# Antibody Variants Against a SWIM-Type Domain-Containing Protein

The target was a SWIM-type domain-containing protein from Euteleostomi, the bony vertebrates. Its binding site comprised helical surfaces and a short loop, with hydrophobic side chains lying among charged ones. All structures and binding outcomes described here were predicted by computer, and none was measured.

Target sequence: MDPSLPVIAEELLQEIQKSFRETSQISDELLLALRFVFGTSVVPALDLVDRQSVTRFVSPSGRTVYQVVGSSGKLYTCYASCHFCSCPAFAFSVLRKGDNLVCKHILAIYLSRATGACQEQSISNQHLTALLLPEEK

Starting antibody Fv: VH: QVQLVQSGAEVKKPGASVKVSCKASGYPFEVYAINWMRQAPGQGLEWMGWIRALNDKTKYADKFQGRVTFTLDTSISTAYMELSRLRSDDTAVYYCARPPGLYTKELAYWGQGTLVTVSS VL: DVVMTQSPLSLPVTLGQPASISCRSSQSLLDSKGDNLLHWYLQKPGQSPQLLIYKASNRASGVPDRFSGSGSGTDFTLKISRVEAEDVGVYYCMQALEYPYTFGQGTKLEIK

Folding the sequences together gives this model.
């Protein structure tokens, strides 16, 4: 269970994944529901999915982190399992104000996973740790 | 229900330009690609490209690159196809169409077609 | 460009009899997910094309079950189990794997 997502949002994302697996599309009805639940994050998230901007890194220990390439080319590090993103919108609109369920980067992760558009890379545990440390170039 | 309604028939001289409109209703306009096709008299279908408001993306078939321009007016849910430097072999019915959902490419909804006749 | 070749180009059929249309592509139409990005359309006289079959074998909404599609890779077939008068028109296959998307030449189905 994800404590930061309402049940209806989790059910919608599961339905999108199921529907996409069966039909390879997101229907008009599911798109409208997505906009109702996730609001202004939807269009920017779909843009990121369309650009194939989401990469899932998996280490031999089974740890996973996501990177999302923003529109400026900047990389954002995200943990989908705890709904964390390093972007300013996550810090401000999600954590501080609580106006959005997720930022566009986290929503793009969910939609990329649901649509099979997520890039996959294996990395060492050392490289995974380096992705988490902001001071190293 | 999804509808795509196109502008009326046009008669043009060689060297002129034509702009065909495609007004959409019944769906969230900004996220779907509007595809453009044409069909010369007695001929098959030819894909010209697509445009989508999401990311202001366009794709043109190489054959039409440099002569065709796709635009959108999202405030009135309308797509436009403009073809310049018209030749007689541009005489065709022009169609707009879109897929039945996101991330699929089959064209489920079609406009009624717009006849463009290019003659001297 | 991917070349789409249909046969036959003209298909006279007796009402109630089966019909079969072949479509061949110059390269495989399988995508990385295992879907064949091959679609079939019917253009009835004086009308816009309408989608019949998507991804080789799936009937579009509202399409009668007498229409079926099959094939994979480069060779695809559209079948009509019992031709009706309303089936008259030109049938097109279309590939949507590679830009530019391309159509077959069309198969004109007529009642004998």
């Amino acid at each position: 269970m994800d404590p930061s997502l309402p049940v209806i949002a989790e059910e919608l994302l599961q339905e999108i994944q199921k529907s996409f697996r069966e039909t390879s599309q997101i229907s008009d009805e599911l798109l409208l529901a997505l906009r109702f639940v996730f609001g202004t994050s939807v269009v920017p998230a779909l843009d990121l999915v369309d650009r194939q901007s989401v990469t899932r890194f998996v280490s031999p220990s089974g740890r996973t982190v996501y990177q999302v390439v923003g529109s400026s080319g900047k990389l954002y590090t995200c943990y989908a399992s705890c709904h964390f993103c390093s972007c300013p919108a996550f810090a401000f609109s999600v954590l501080r104000k609580g106006d959005n369920l997720v930022c566009k980067h986290i929503l793009a992760i969910y939609l990329s996973r649901a649509t099979g558009a997520c890039q996959e890379q294996s990395i060492s545990n050392q490289h995974l740790t380096a992705l988490l440390l902001p001071e190293e170039k | 229900q999804v509808q795509l309604v196109q502008s009326g028939a046009e008669v043009k001289k060689p060297g002129a330009s034509v702009k065909v409109s495609c007004k959409a209703s019944g769906y969230p306009f900004e996220v779907y690609a509007i595809n453009w096709m044409r069909q010369a008299p007695g001929q098959g279908l030819e894909w010209m490209g697509w445009i989508r408001a999401l990311n202001d993306k366009t794709k043109y078939a190489d054959k039409f690159q440099g002569r065709v321009t796709f635009t959108l007016d999202t405030s009135i849910s309308t797509a436009y196809m403009e073809l310049s430097r018209l030749r007689s072999d541009d005489t065709a019915v022009y169609y707009c169409a879109r897929p039945p959902g996101l991330y699929t490419k089959e064209l489920a909804y079609w406009g009624q077609g717009t006849l463009v006749t290019v003659s001297s | 460009d991917v070349v789409m070749t249909q046969s036959p180009l003209s298909l006279p059929v007796t009402l109630g009899q089966p019909a079969s249309i072949s479509c061949r592509s110059s390269q495989s139409l399988l995508d990385s997910k295992g879907d064949n990005l091959l679609h079939w359309y019917l253009q009835k006289p004086g009308q816009s094309p309408q989608l019949l079959i998507y991804k080789a074998s799936n009937r579009a909404s509202g399409v009668p079950d007498r229409f079926s599609g099959s094939g994979s890779g480069t060779d695809f077939t559209l079948k009509i189990s019992r031709v009706e008068a309303e089936d008259v028109g030109v049938y097109y296959c279309m590939q949507a794997l590679e830009y530019p998307y391309t159509f077959g030449q069309g198969t004109k189905l007529e009642i004998k």

Residues are numbered sequentially along each chain, rather than by an antibody convention. The starting antibody bound in the model mainly through its heavy-chain complementarity-determining regions (CDRs). CDR-H1 lay against target Asp28, Leu31, Leu32 and Arg35, CDR-H2 faced the helix from Val43 to Arg51, and CDR-H3 reached Phe20, Gln25 and Ile26. Each design was made from, and compared with, the best design so far, called the parent.

## Design 1: Light-chain Lys55 to Ser

Predicted binding was impaired when light-chain Lys55 became Ser. This CDR-L2 lysine had only grazed target Thr23 and Ser24, yet the variant could not be placed reliably on the target. Such slight contacts did not explain the loss.

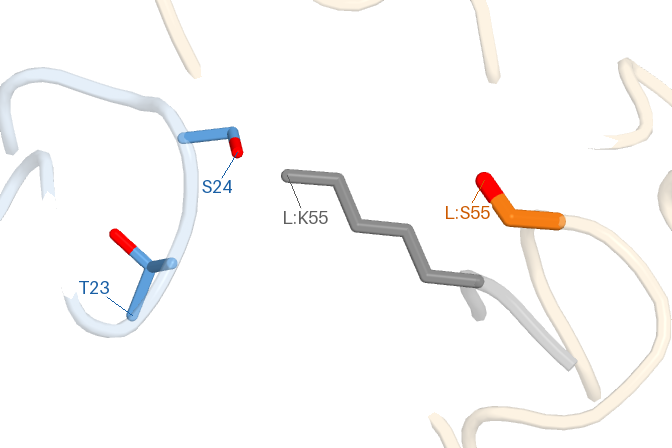
Light-chain Lys55 to Ser beside target Thr23 and Ser24, with the old side chain gray, the new one orange and target residues blue. Throughout, dashed lines are the polar contacts of just the one model drawn; the description keeps to bonds found in a majority of the models.

## Design 2: Heavy-chain Gly101 to Thr

The heavy-chain Gly101 to Thr variant was expected to bind less tightly than the parent. The glycine backbone in CDR-H3 had hydrogen-bonded to target Gln25, whereas threonine left the binding geometry uncertain. A branched side chain may have crowded the loop or restricted its conformation.

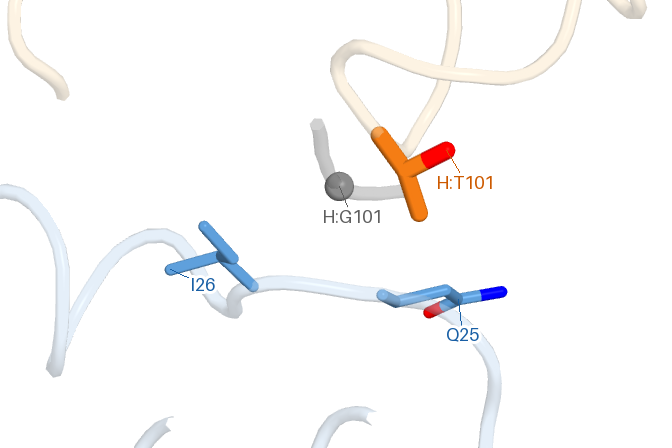
Heavy-chain Gly101 to Thr, with target Gln25 and Ile26.

## Design 3: Heavy-chain Asn55 to Ser

After replacement of heavy-chain Asn55 with Ser, computed binding was much stronger. In CDR-H2, asparagine had hydrogen-bonded to target Asp47 and Arg51. Serine made a backbone hydrogen bond to Asp47, hydrogen-bonded to Asp50 and rested against Arg51.

Heavy-chain Asp56 also gained a salt bridge to target Arg51, and heavy-chain Tyr103 a hydrogen bond to target Asp50, although some hydrophobic contacts were lost. The smaller residue probably let the loop settle against the charged helix. This design became the parent.

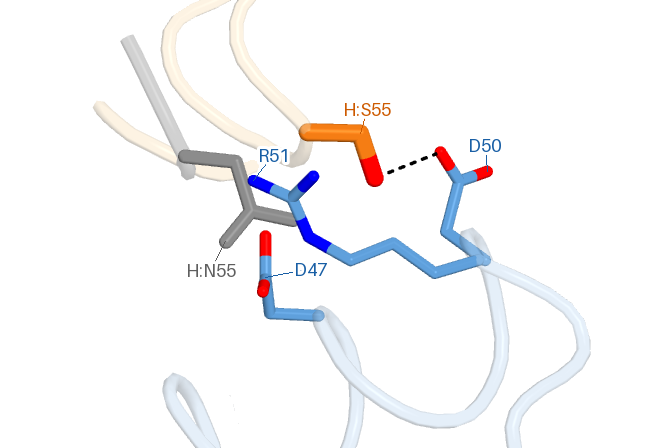
Heavy-chain Asn55 to Ser, with target Asp47, Asp50 and Arg51.

## Design 4: Heavy-chain Pro28 to Ile and light-chain Lys33 to Leu

With heavy-chain Pro28 changed to Ile and light-chain Lys33 to Leu, affinity was estimated to be higher than the parent's. Proline in CDR-H1 had merely brushed target Leu32, whereas isoleucine packed against Leu31 and Arg35, both of which offer aliphatic surface. In CDR-L1, lysine had rested on target Ser24, while leucine only skimmed Thr23 and Ser24. This comparison could not separate the replacements, and both were carried forward.

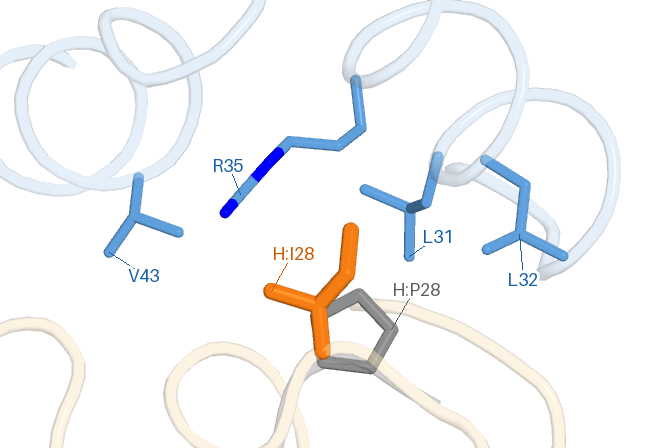
Heavy-chain Pro28 to Ile, with target Leu31, Leu32 and Arg35.

## Design 5: Heavy-chain Ser55 to Trp

Modelled binding was severely impaired by changing heavy-chain Ser55 to Trp. Serine had fitted against target Asp47, Asp50 and Arg51, but no dependable complex emerged with tryptophan. The indole ring was probably too large for this space, and serine was retained.

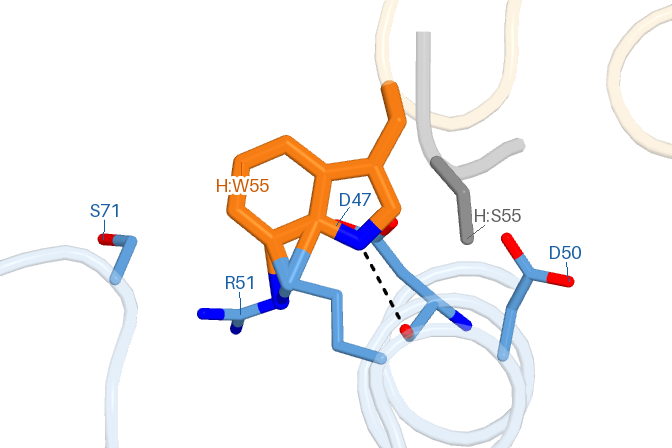
Heavy-chain Ser55 to Trp, with target Asp47, Asp50 and Arg51.

## Design 6: Heavy-chain Leu54 to Arg and Lys57 to Glu

The variant combining heavy-chain Leu54 to Arg and Lys57 to Glu was expected to bind less tightly than the parent. Leucine had packed against target Leu46, Asp47 and Asp50. Arginine kept the Leu46 contact and formed a salt bridge with Asp50, but glutamate lost the lysine's bridge to that same residue. Heavy-chain Ser55 also lost its hydrogen bonds. Moving the positive charge within CDR-H2 apparently failed to offset these losses.

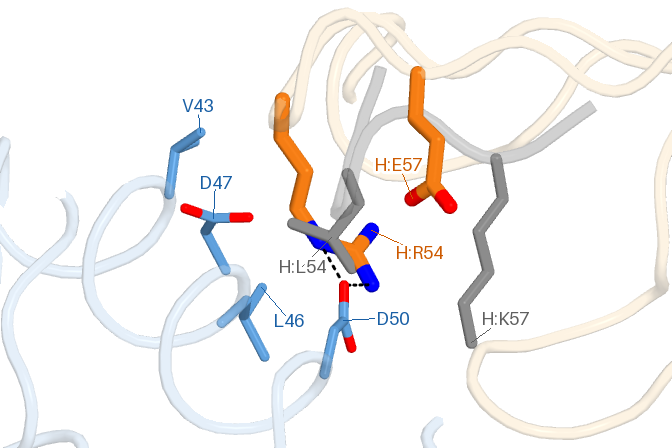
Heavy-chain Leu54 to Arg and Lys57 to Glu, with target Leu46, Asp47 and Asp50.

## Design 7: Heavy-chain Leu54 to His and Leu102 to Phe

Predicted binding was much weaker after heavy-chain Leu54 became His and Leu102 became Phe. The first leucine had covered target Leu46, Asp47 and Asp50. The second, in CDR-H3, had packed against target Ile26 and shared a backbone hydrogen bond with it. The variant had no reliable bound arrangement. Either ring might have fitted poorly in place of leucine.

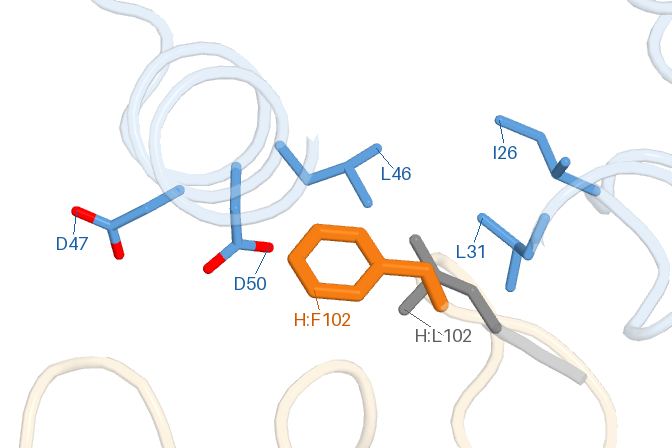
Heavy-chain Leu102 to Phe, with target Ile26, Leu31 and Leu46.

## Design 8: Heavy-chain Tyr103 to Phe

The affinity of the heavy-chain Tyr103 to Phe variant was estimated to be lower than the parent's. This CDR-H3 tyrosine had lain against target Phe20 and Asp50, hydrogen-bonding to the latter. Phenylalanine packed against Phe20 and Ile26 but lacked the hydroxyl for that bond, suggesting that aromatic packing supplied only part of the tyrosine's contribution.

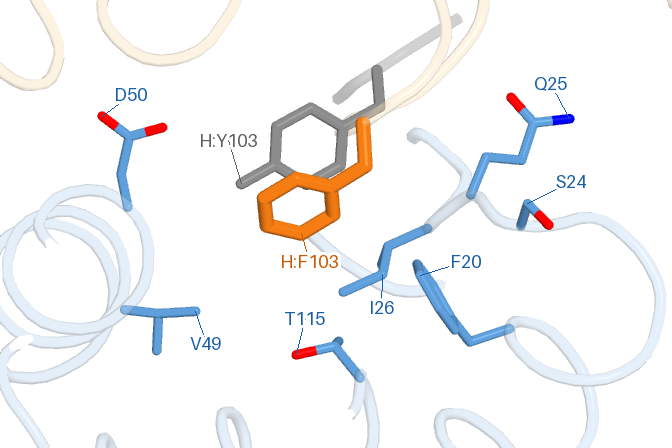
Heavy-chain Tyr103 to Phe, with target Phe20, Ile26 and Asp50.

## Design 9: Heavy-chain Arg52 to His and Ser55 to Asn

Computed binding was greatly impaired when heavy-chain Arg52 became His and Ser55 became Asn. Arginine's salt bridge to target Asp50 disappeared, and the shorter, mostly neutral histidine found no lasting partner. Asparagine hydrogen-bonded to Asp50 but lost serine's contacts with Asp47 and Arg51. Both CDR-H2 replacements may have contributed, although only asparagine's disadvantage had been seen separately.

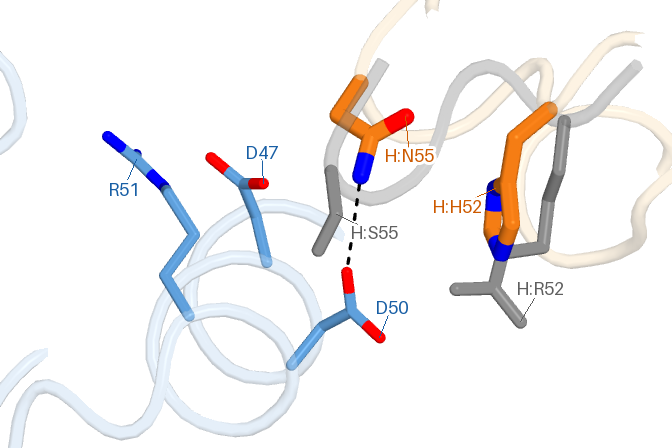
Heavy-chain Arg52 to His and Ser55 to Asn, with target Asp47, Asp50 and Arg51.

## Design 10: Heavy-chain Ile28 to Pro

The heavy-chain Ile28 to Pro variant was predicted to bind less tightly than the parent. Proline kept contact with target Arg35 but lay against Leu32 instead of Leu31. Because light-chain Leu33 remained, this reversal isolated a benefit of isoleucine, plausibly its reach toward target Leu31.

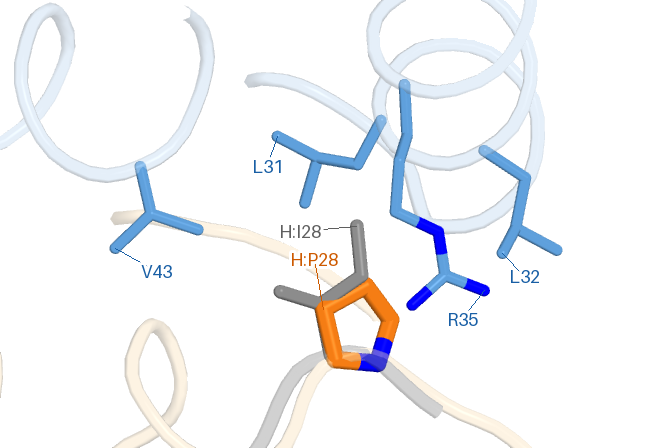
Heavy-chain Ile28 to Pro, with target Leu31, Leu32 and Arg35.

## Design 11: Heavy-chain Glu30 to Leu

After heavy-chain Glu30 was changed to Leu, modelled binding was much weaker. This CDR-H1 glutamate had rested against target Val43, and the variant could not be positioned with confidence. That contact alone did not explain so large an effect. Charge may have mattered, since the glutamate had paired with target Arg35 in the starting complex.

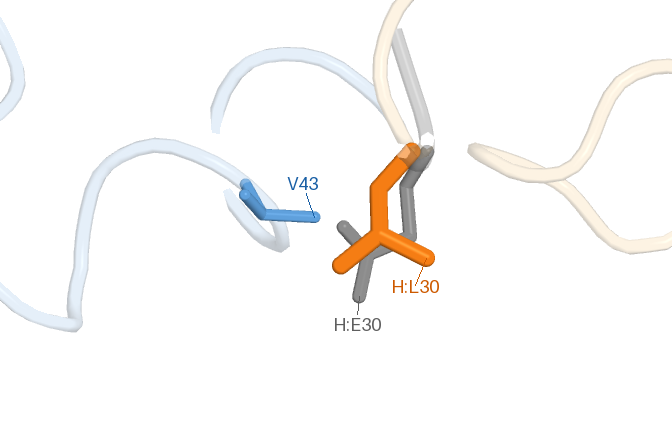
Heavy-chain Glu30 to Leu, with target Val43.

## Design 12: Heavy-chain Tyr32 to Arg and Ser55 to Tyr

With heavy-chain Tyr32 changed to Arg and Ser55 to Tyr, estimated affinity was far below the parent's. The CDR-H1 tyrosine had hydrogen-bonded to target Asp28 and packed against Asp28 and Leu31, while serine had sat against Asp47, Asp50 and Arg51. No trustworthy complex was obtained. Crowding at position 55 would agree with the tryptophan result, but the arginine's effect remained unresolved.

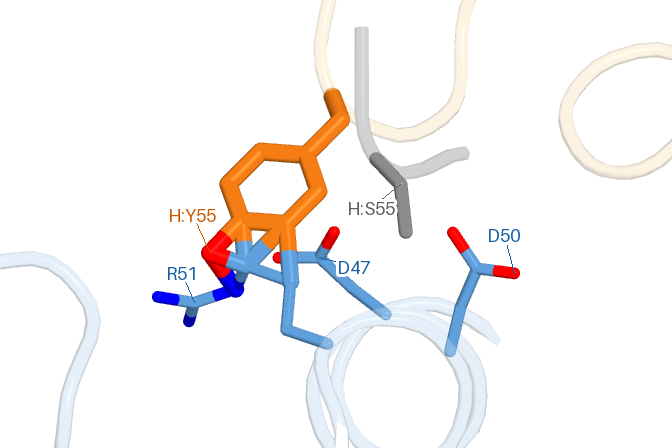
Heavy-chain Ser55 to Tyr, with target Asp47, Asp50 and Arg51.

## Design 13: Heavy-chain Thr104 to Ala

Predicted binding was improved by changing heavy-chain Thr104 to Ala. Both residues packed against target Gln25 from CDR-H3, so the contacts offered no clear explanation. Alanine's smaller side chain may have been easier to accommodate. This design became the parent.

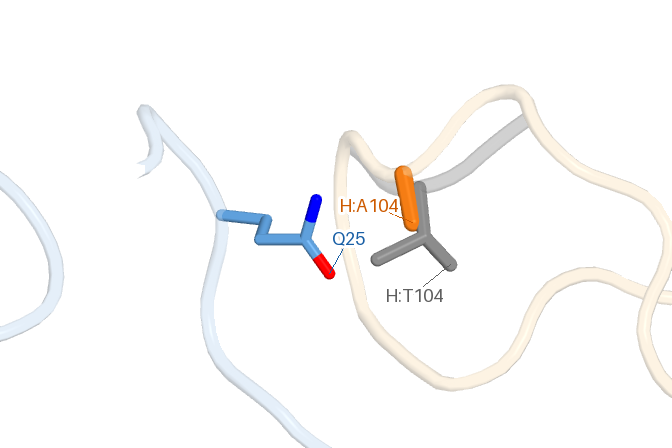
Heavy-chain Thr104 to Ala, with target Gln25.

## Design 14: Heavy-chain Ser55 to Gly

The heavy-chain Ser55 to Gly variant was expected to bind about as well as the parent. Glycine kept the backbone hydrogen bond to target Asp47 but lost contact with Asp50 and Arg51. Heavy-chain Asp56 lost its salt bridge, while light-chain Leu33 gained contact with target Thr23. Small size thus seemed more important than serine's hydroxyl. The parent kept serine.

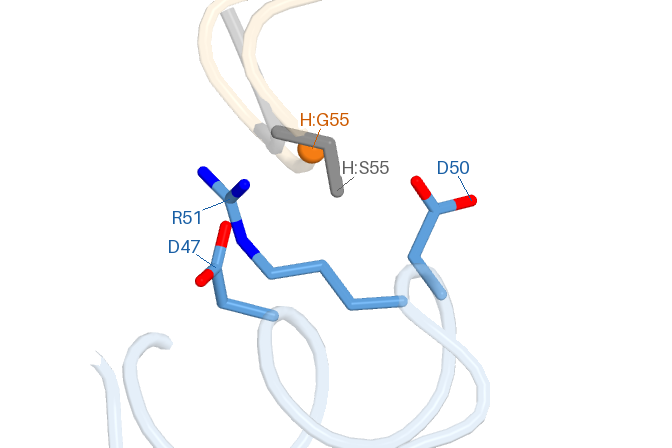
Heavy-chain Ser55 to Gly, with target Asp47, Asp50 and Arg51.

## Design 15: Heavy-chain Ile28 to Leu

Computed binding was essentially the same after heavy-chain Ile28 became Leu. Leucine preserved the packing against target Leu31 and Arg35 and also reached Leu32. Either aliphatic isomer appeared to suit this patch, and isoleucine was retained.

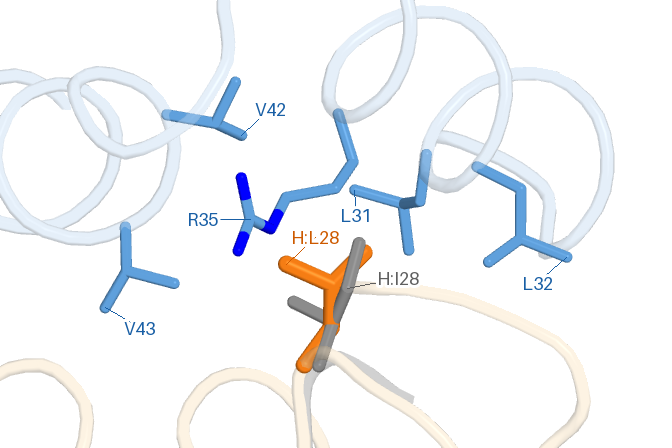
Heavy-chain Ile28 to Leu, with target Leu31, Leu32 and Arg35.

## Design 16: Heavy-chain Ser55 to Thr and Tyr103 to Asp

With heavy-chain Ser55 changed to Thr and Tyr103 to Asp, affinity was estimated to be much lower than the parent's. Threonine lost serine's hydrogen bonds and scarcely reached target Asp47 and Asp50. Aspartate gave up tyrosine's packing against target Phe20 and put a negative charge beside Asp50, formerly a hydrogen-bond partner. Repulsion, lost packing and threonine's added bulk could all have contributed.

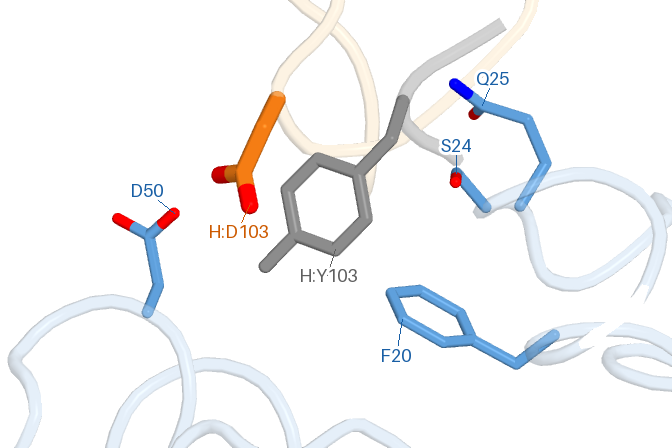
Heavy-chain Tyr103 to Asp, with target Phe20 and Asp50.

## The best design and the target's preferences

Design 13 ranked best, with predicted binding far stronger than that of the starting antibody. It carried heavy-chain Pro28 to Ile, Asn55 to Ser and Thr104 to Ala, together with light-chain Lys33 to Leu, which was never tested alone.

Final sequence: VH: QVQLVQSGAEVKKPGASVKVSCKASGYIFEVYAINWMRQAPGQGLEWMGWIRALSDKTKYADKFQGRVTFTLDTSISTAYMELSRLRSDDTAVYYCARPPGLYAKELAYWGQGTLVTVSS VL: DVVMTQSPLSLPVTLGQPASISCRSSQSLLDSLGDNLLHWYLQKPGQSPQLLIYKASNRASGVPDRFSGSGSGTDFTLKISRVEAEDVGVYYCMQALEYPYTFGQGTKLEIK

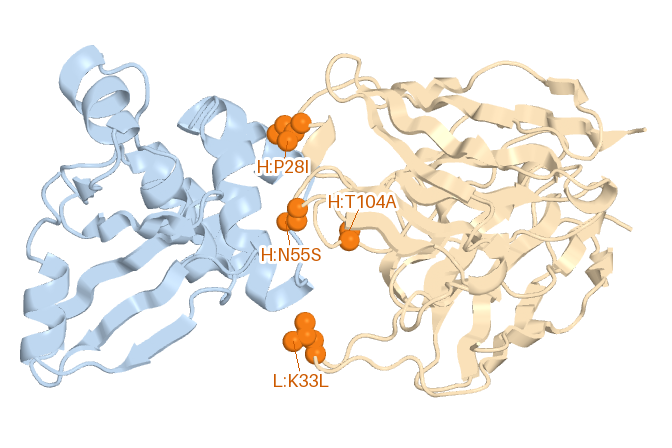
The final complex, with the target pale blue, the antibody pale orange and side chains that differ from the start as orange spheres.

The predictions favored an interface carried by the heavy-chain CDRs. In CDR-H2, they preferred a very small residue, Ser or Gly, at position 55. Around it, heavy-chain Leu54 supplied packing, and Arg52 and Lys57 supplied positive charge opposite target Asp50, although these three were varied only in combinations.

In CDR-H1, the predictions favored Ile or Leu at position 28 against target Leu31, and Glu over Leu at position 30. Heavy-chain Tyr32 and the CDR-H3 residue Arg98 engaged target Asp28. Elsewhere in CDR-H3, the preferred pattern was Gly101, Leu102 against target Ile26, Tyr103 offering a ring to target Phe20 and a hydroxyl to target Asp50, and a small Ala104.

The models argued against adding bulk at heavy-chain positions 55 and 101, placing proline at heavy-chain position 28, shortening light-chain Lys55 to Ser, or introducing negative charge beside target Asp50.